# Design review: a minibinder for a halobacterial output domain

The starting design is a 64-residue minibinder that sets a strand and a helix against an archaeal target, a halobacterial output domain-containing protein.

Target sequence, possibly one domain of the protein: MSQHQDNELEKTPGYTTETELVRRYDRPVKVSDAVTSTVTEAIDQWSELSTSPPLWEFVDADKLDGLFKTKANDDSTFRPSVEFNFQGCRVVVLYGPSIRVIIDRYP

Starting design: PPESEITIRFEYDDGSEVEVTANIETGRIRIRYRARRRGDRERRGEFIREALDFLEAVLANLAQ

Modelled complex:
Amino acid sequence: MSQHQDNELEKTPGYTTETELVRRYDRPVKVSDAVTSTVTEAIDQWSELSTSPPLWEFVDADKLDGLFKTKANDDSTFRPSVEFNFQGCRVVVLYGPSIRVIIDRYP
Amino acid sequence: PPESEITIRFEYDDGSEVEVTANIETGRIRIRYRARRRGDRERRGEFIREALDFLEAVLANLAQ
Repeated sequence: MSQHQDNELEKTPGYTTETELVRRYDRPVKVSDAVTSTVTEAIDQWSELSTSPPLWEFVDADKLDGLFKTKANDDSTFRPSVEFNFQGCRVVVLYGPSIRVIIDRYP
Repeated sequence: PPESEITIRFEYDDGSEVEVTANIETGRIRIRYRARRRGDRERRGEFIREALDFLEAVLANLAQ
């Protein structure tokens, strides 16, 4: 805790507060898998969230993965992100050297 | 974003942005550009087409 050079924040689950859950995923994990895992943790942690409606009922996970694969491959000038609402929470997906998923309970 | 919106945003080195938003309740799509300087038009066009394809798939699922 006293060290500021802890690489675990970049390669392990991020942090959780009362209102925010942040996770980081090292590639080659799929963006859709990162989002699913993070949303599942949020559902487990916050009682107002549930599995219904399902996260992927309205969004094609393969198309989401393709969007990031095509746009961010090796192009350092290009930083894609996706933002949407899931059951009142803001979900933000940041693509880069690692994938960061942020779920904000009170956006 | 509003409960009924999905936003895809791409940010470039020069601070330019392309933002595509769909309202899944109304089926309306809006596209916003924020350009510091005109970037590569073809690359923006390709992103917009792919984002629209993604959002059209979302809207098609809702129509079922």

The binder's first strand extends a target sheet, with Thr7, Arg9 and Glu11 pairing through their backbones with target Glu83, Ser81 and Arg79. Between them, binder Ile8 rests on target Leu67 and Val82, and binder Phe10 on target Phe78 and Pro80. The binder's helix runs alongside, placing Phe54 against target Val59, Lys63 and Leu64.

All structures and binding effects here are model predictions, and experiments might show otherwise.

## 1. T7V

T7V is predicted to strengthen binding and becomes the baseline. Val7 keeps the backbone hydrogen bond to target Glu83 and also packs against that residue. Binder Arg9 gains a salt bridge to the same glutamate, while binder Pro1 loses contact with target Phe84. Valine's preference for strands may help steady the paired edge.

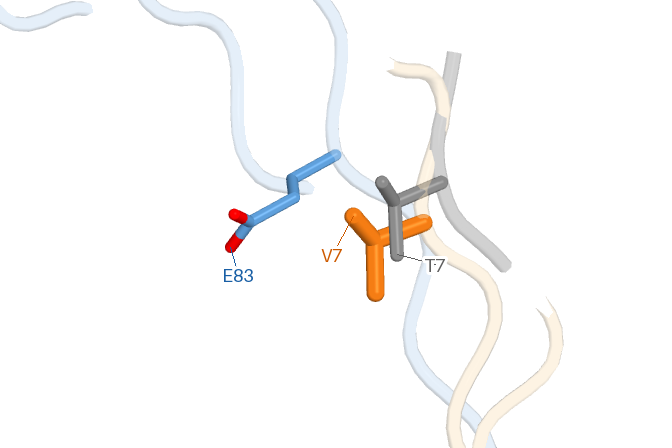
T7V beside target Glu83, with the old side chain in gray, the new one in orange and the target residue in blue. In every panel, a dashed line is a polar contact in that particular model; only those that persist from model to model count as bonds in the text.

## 2. R9I

The predicted effect of R9I is negative, so Arg9 stays. Isoleucine preserves the strand's backbone bond to target Ser81 but cannot form the salt bridge to target Glu83. Binder Phe47 gains contact with target Phe78, apparently too little to offset the missing charge pair.

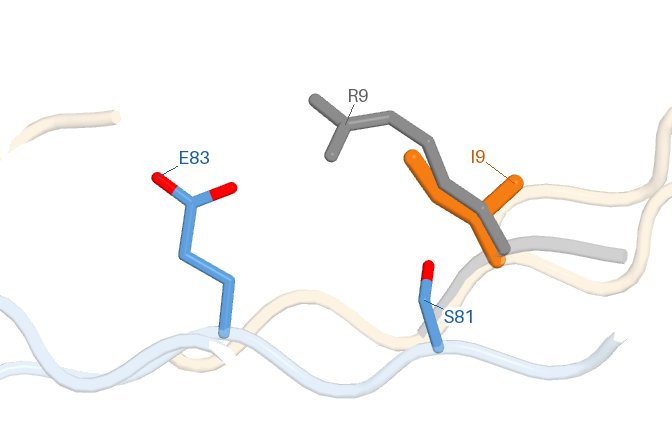
R9I with target Ser81 and Glu83.

## 3. F10E and A51L

Together, F10E and A51L are predicted to weaken binding greatly, and neither is kept. In the baseline, the binder's strand residue Phe10 lies against target Lys71, Phe78 and Pro80, while its helix residue Ala51 just grazes target Leu67. The variant cannot be placed reliably on the target. Burying a charge where a ring sat could be costly, and leucine could crowd the interface, but the trial does not separate these effects.

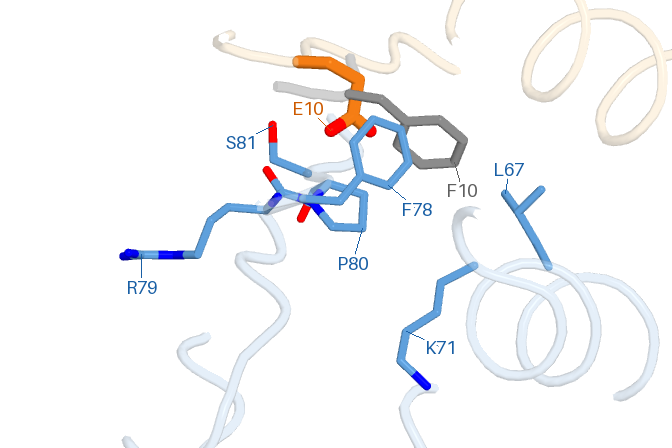
F10E among target Leu67, Lys71, Phe78, Arg79, Pro80 and Ser81.

## 4. N61D

N61D has a negative predicted effect and is dropped. Asn61, near the end of the binder's helix, only brushes target Phe58. Aspartate is similar in size but brings a negative charge close to target Asp60, making repulsion the likely cause.

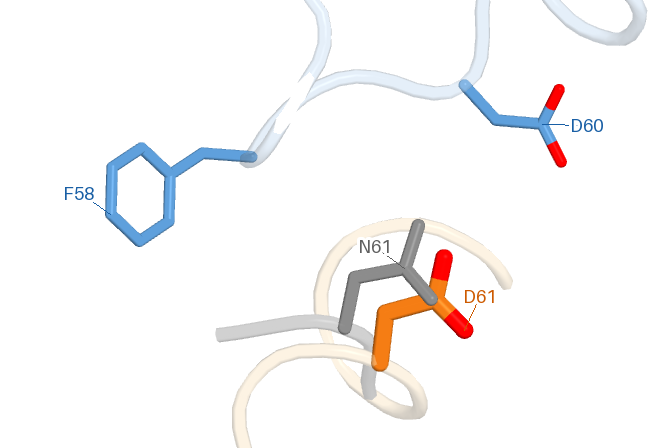
N61D near target Phe58 and Asp60.

## 5. E3I

E3I is predicted to weaken binding sharply, leaving the baseline as it is. Glu3, in the binder's opening loop, rests against target Asn85. With isoleucine there, no dependable bound arrangement emerges. The loop may prefer a polar residue, though the original contact hardly explains so large a loss.

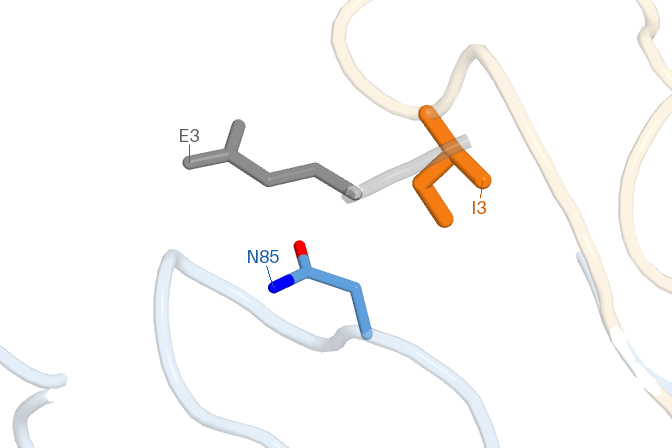
E3I near target Asn85, with the variant overlaid on the earlier design's pose.

## 6. V7Y

For V7Y the predicted effect is strongly negative, and Val7 remains. Valine both pairs with and packs against target Glu83, whereas the tyrosine variant's placement is uncertain. Threonine and valine are both small and branched at the beta carbon, which suggests that a large ring fits this strand position poorly.

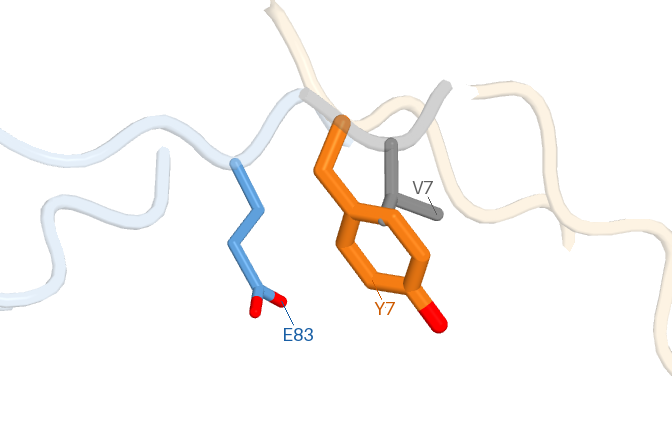
V7Y beside target Glu83.

## 7. I8L

I8L is predicted to weaken binding substantially and is set aside. Binder Ile8 reaches from the strand to target Leu67 and Val82; with leucine, the model finds no convincing complex. Leucine is just as large but branches one carbon farther out, so side-chain shape and strand preference probably matter beyond hydrophobicity alone.

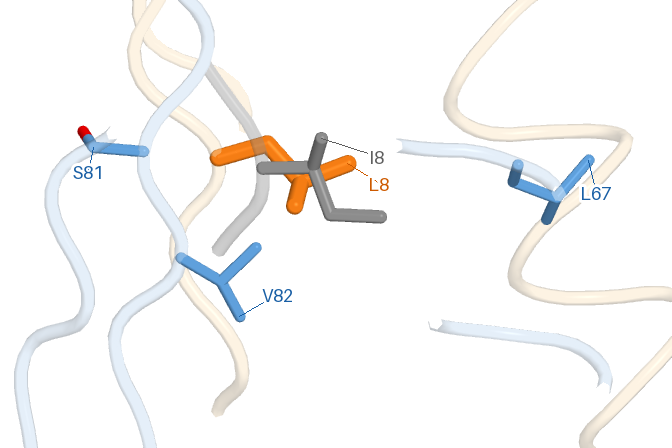
I8L with target Leu67, Ser81 and Val82.

## 8. E50H

E50H leaves predicted binding about the same and is not adopted. On the binder's helix, the Glu50 salt bridge to target Lys71 gives way to histidine packing against target Thr70, and binder Phe47 gains contact with target Phe78. Either the bridge contributes little or the new contacts make up for it.

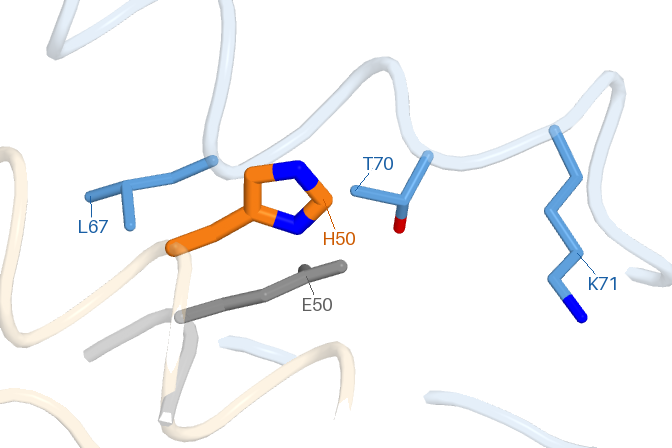
E50H near target Leu67, Thr70 and Lys71.

## 9. N61R

The predicted effect of N61R is positive, and it joins T7V in the baseline. Where asparagine scarcely reaches target Phe58, arginine packs against Phe58 and Asp60, forms a salt bridge with Asp60, and hydrogen-bonds to the target backbone at Trp56 and Val59. Binder Asp53 also gains packing against target Lys63. Read alongside N61D, this suggests that the site favors a positive charge with enough reach to meet the backbone carbonyls.

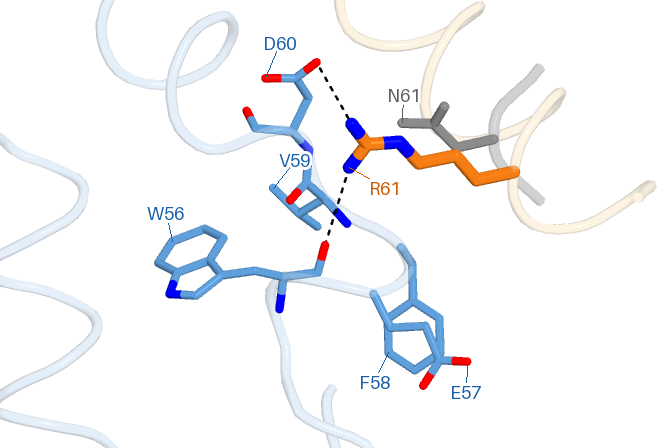
N61R with target Trp56, Glu57, Phe58, Val59 and Asp60.

## 10. E42P

With E42P, predicted binding is essentially unchanged, so the baseline keeps Glu42. Neither residue makes a lasting target contact from this position in the binder's helix. Binder Asp53 loses its packing and salt bridge with target Lys63, and proline often disturbs helices, yet no clear penalty appears.

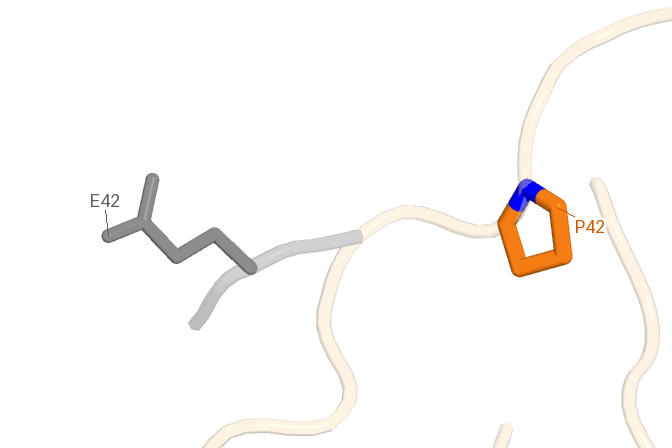
E42P with the old binder overlaid on the new pose and no target residue near enough to draw.

## 11. E3P

E3P is predicted to weaken binding greatly and is discarded. Proline still touches target Asn85, but other contacts disappear: binder Glu5's backbone hydrogen bond to target Arg90, binder Val7's packing against target Glu83, and binder Arg61's bond to the target Val59 backbone. Since isoleucine also fares badly here, glutamate's charge or flexibility may help position the loop.

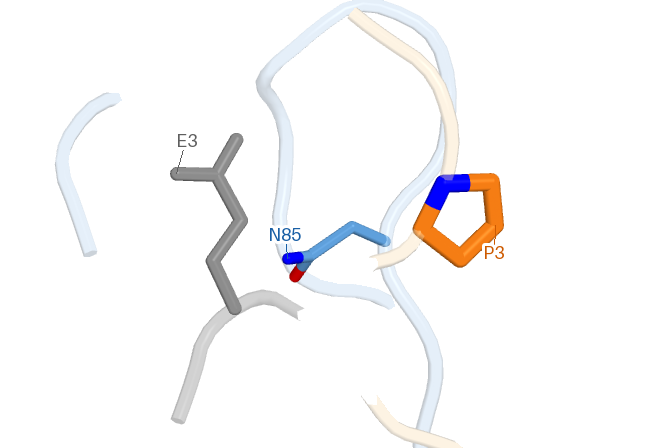
E3P beside target Asn85, with the old binder overlaid on the new pose.

## 12. D53I

D53I has a negative predicted effect, so Asp53 stays. Both side chains pack against target Lys63 from the binder's helix, but only aspartate forms a salt bridge. That loss is a plausible cause, though perhaps not the whole one, since the E42P variant loses the same bridge without a clear cost.

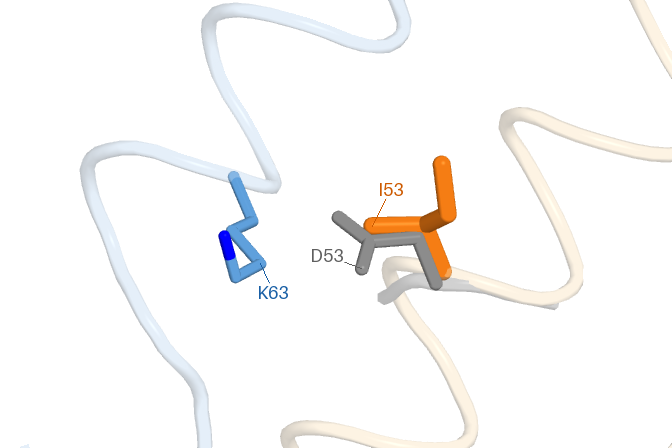
D53I beside target Lys63.

## 13. E11N

The predicted effect of E11N is strongly negative, and the baseline holds. Asn11 retains the strand pairing with target Arg79 and adds a hydrogen bond to its backbone. Farther away, binder Asp53 loses its packing against target Lys63, and binder Arg61 its bond to target Val59. Glutamate's charge may suit the neighborhood of target Arg79, but the local contacts do not explain the drop.

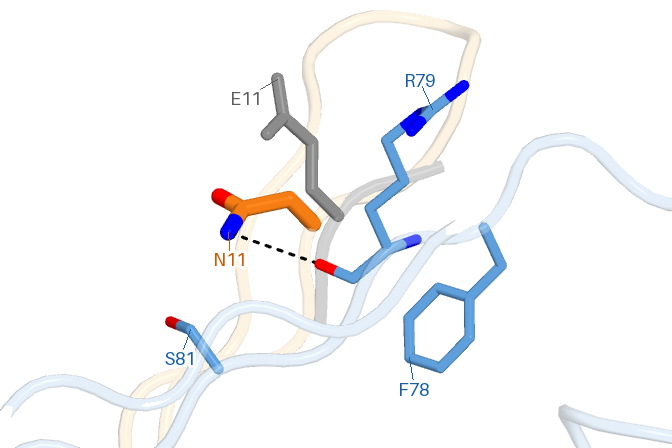
E11N with target Phe78, Arg79 and Ser81.

## 14. E50M

E50M is roughly neutral for predicted binding and is not carried forward. In this baseline, binder Glu50 only skims target Gly66 and Leu67, while methionine settles against target Leu67 and Thr70. As with histidine, new packing brings no clear benefit, suggesting a tolerant position.

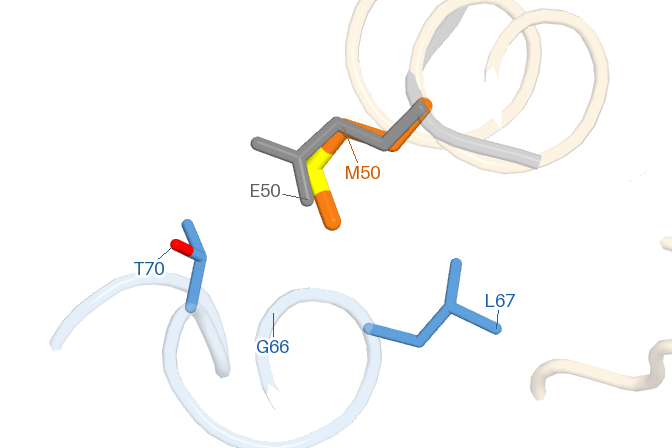
E50M near target Gly66, Leu67 and Thr70.

## 15. E11Q and F54R

Combining E11Q with F54R is predicted to weaken binding severely, and both are dropped. Gln11 keeps the backbone pairing with target Arg79. Binder Phe54 nestles among target Val59, Lys63, Leu64 and Leu67, whereas arginine instead bonds to the backbone of target Lys69 and lies against target Phe78.

The binder shifts. Its Phe10 gains contact with target Leu67, but its Glu5 loses the bond to target Arg90, and its Val7 and Phe47 lose packing against target Glu83 and Lys71, respectively. Removing a ring from a largely hydrophobic patch is a plausible cause, but E11N suggests that replacing Glu11 could also be costly. Neither edit can be blamed alone.

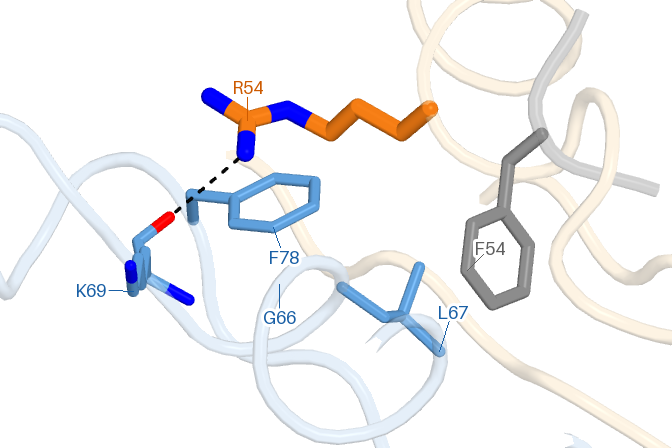
F54R with target Gly66, Leu67, Lys69 and Phe78, the old binder overlaid on the new pose.

## 16. I8V and Y12N

I8V and Y12N together are predicted to strengthen binding, and both enter the baseline. On the binder's strand, Val8 keeps isoleucine's contacts with target Leu67 and Val82, along with the beta branching that leucine lacks. Asn12 touches target Phe78, as tyrosine does, and adds a hydrogen bond to target Thr77. Binder Phe47 loses contact with target Lys71. The gain may come from the new bond, valine's fit or both.

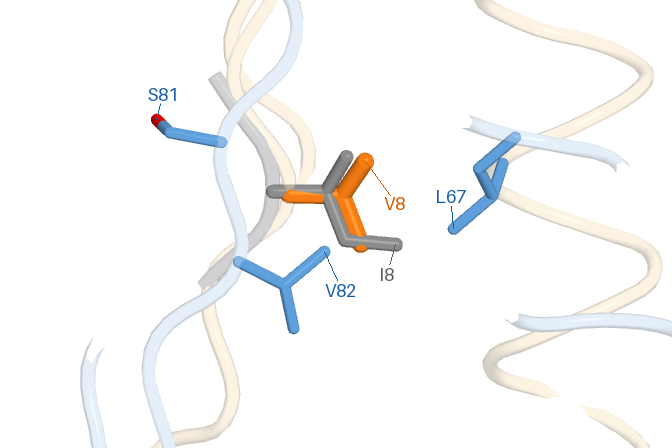
I8V with target Leu67, Ser81 and Val82.

## The final design

The best design carries T7V, I8V, Y12N and N61R. It is predicted to bind far more strongly than the starting design, through a confidently modelled interface.

Final sequence: PPESEIVVRFENDDGSEVEVTANIETGRIRIRYRARRRGDRERRGEFIREALDFLEAVLARLAQ

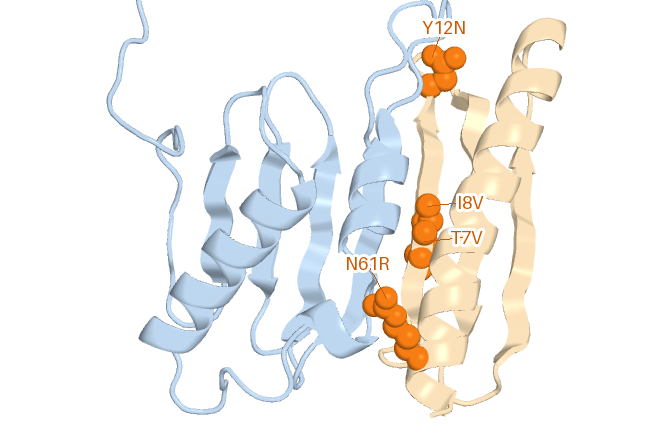
The final complex, with the target in pale blue, the binder in pale orange and side chains that differ from the start as orange spheres.

## What this target wants from a binder

The predictions favor a strand paired with the target from Arg79 to Glu83, with compact, beta-branched residues at binder positions 7 and 8. They also favor binder Arg9 opposite target Glu83, and keeping Glu3 and Glu11, although the roles of these binder glutamates are unclear. Binder Asn12 is supported only in combination with Val8.

Binder Phe10 and Phe54 cover largely hydrophobic target surfaces and appear worth keeping, though each is replaced only in a double edit. Along the helix, the predictions favor complementary charges: binder Arg61 at target Asp60, and binder Asp53 at target Lys63. Binder positions 42 and 50 tolerate the substitutions tried.

In the binder, the predictions argue against isoleucine or proline at 3, tyrosine at 7, leucine at 8, asparagine at 11, a negative charge at 61, and trading the charges at 9 or 53 for isoleucine.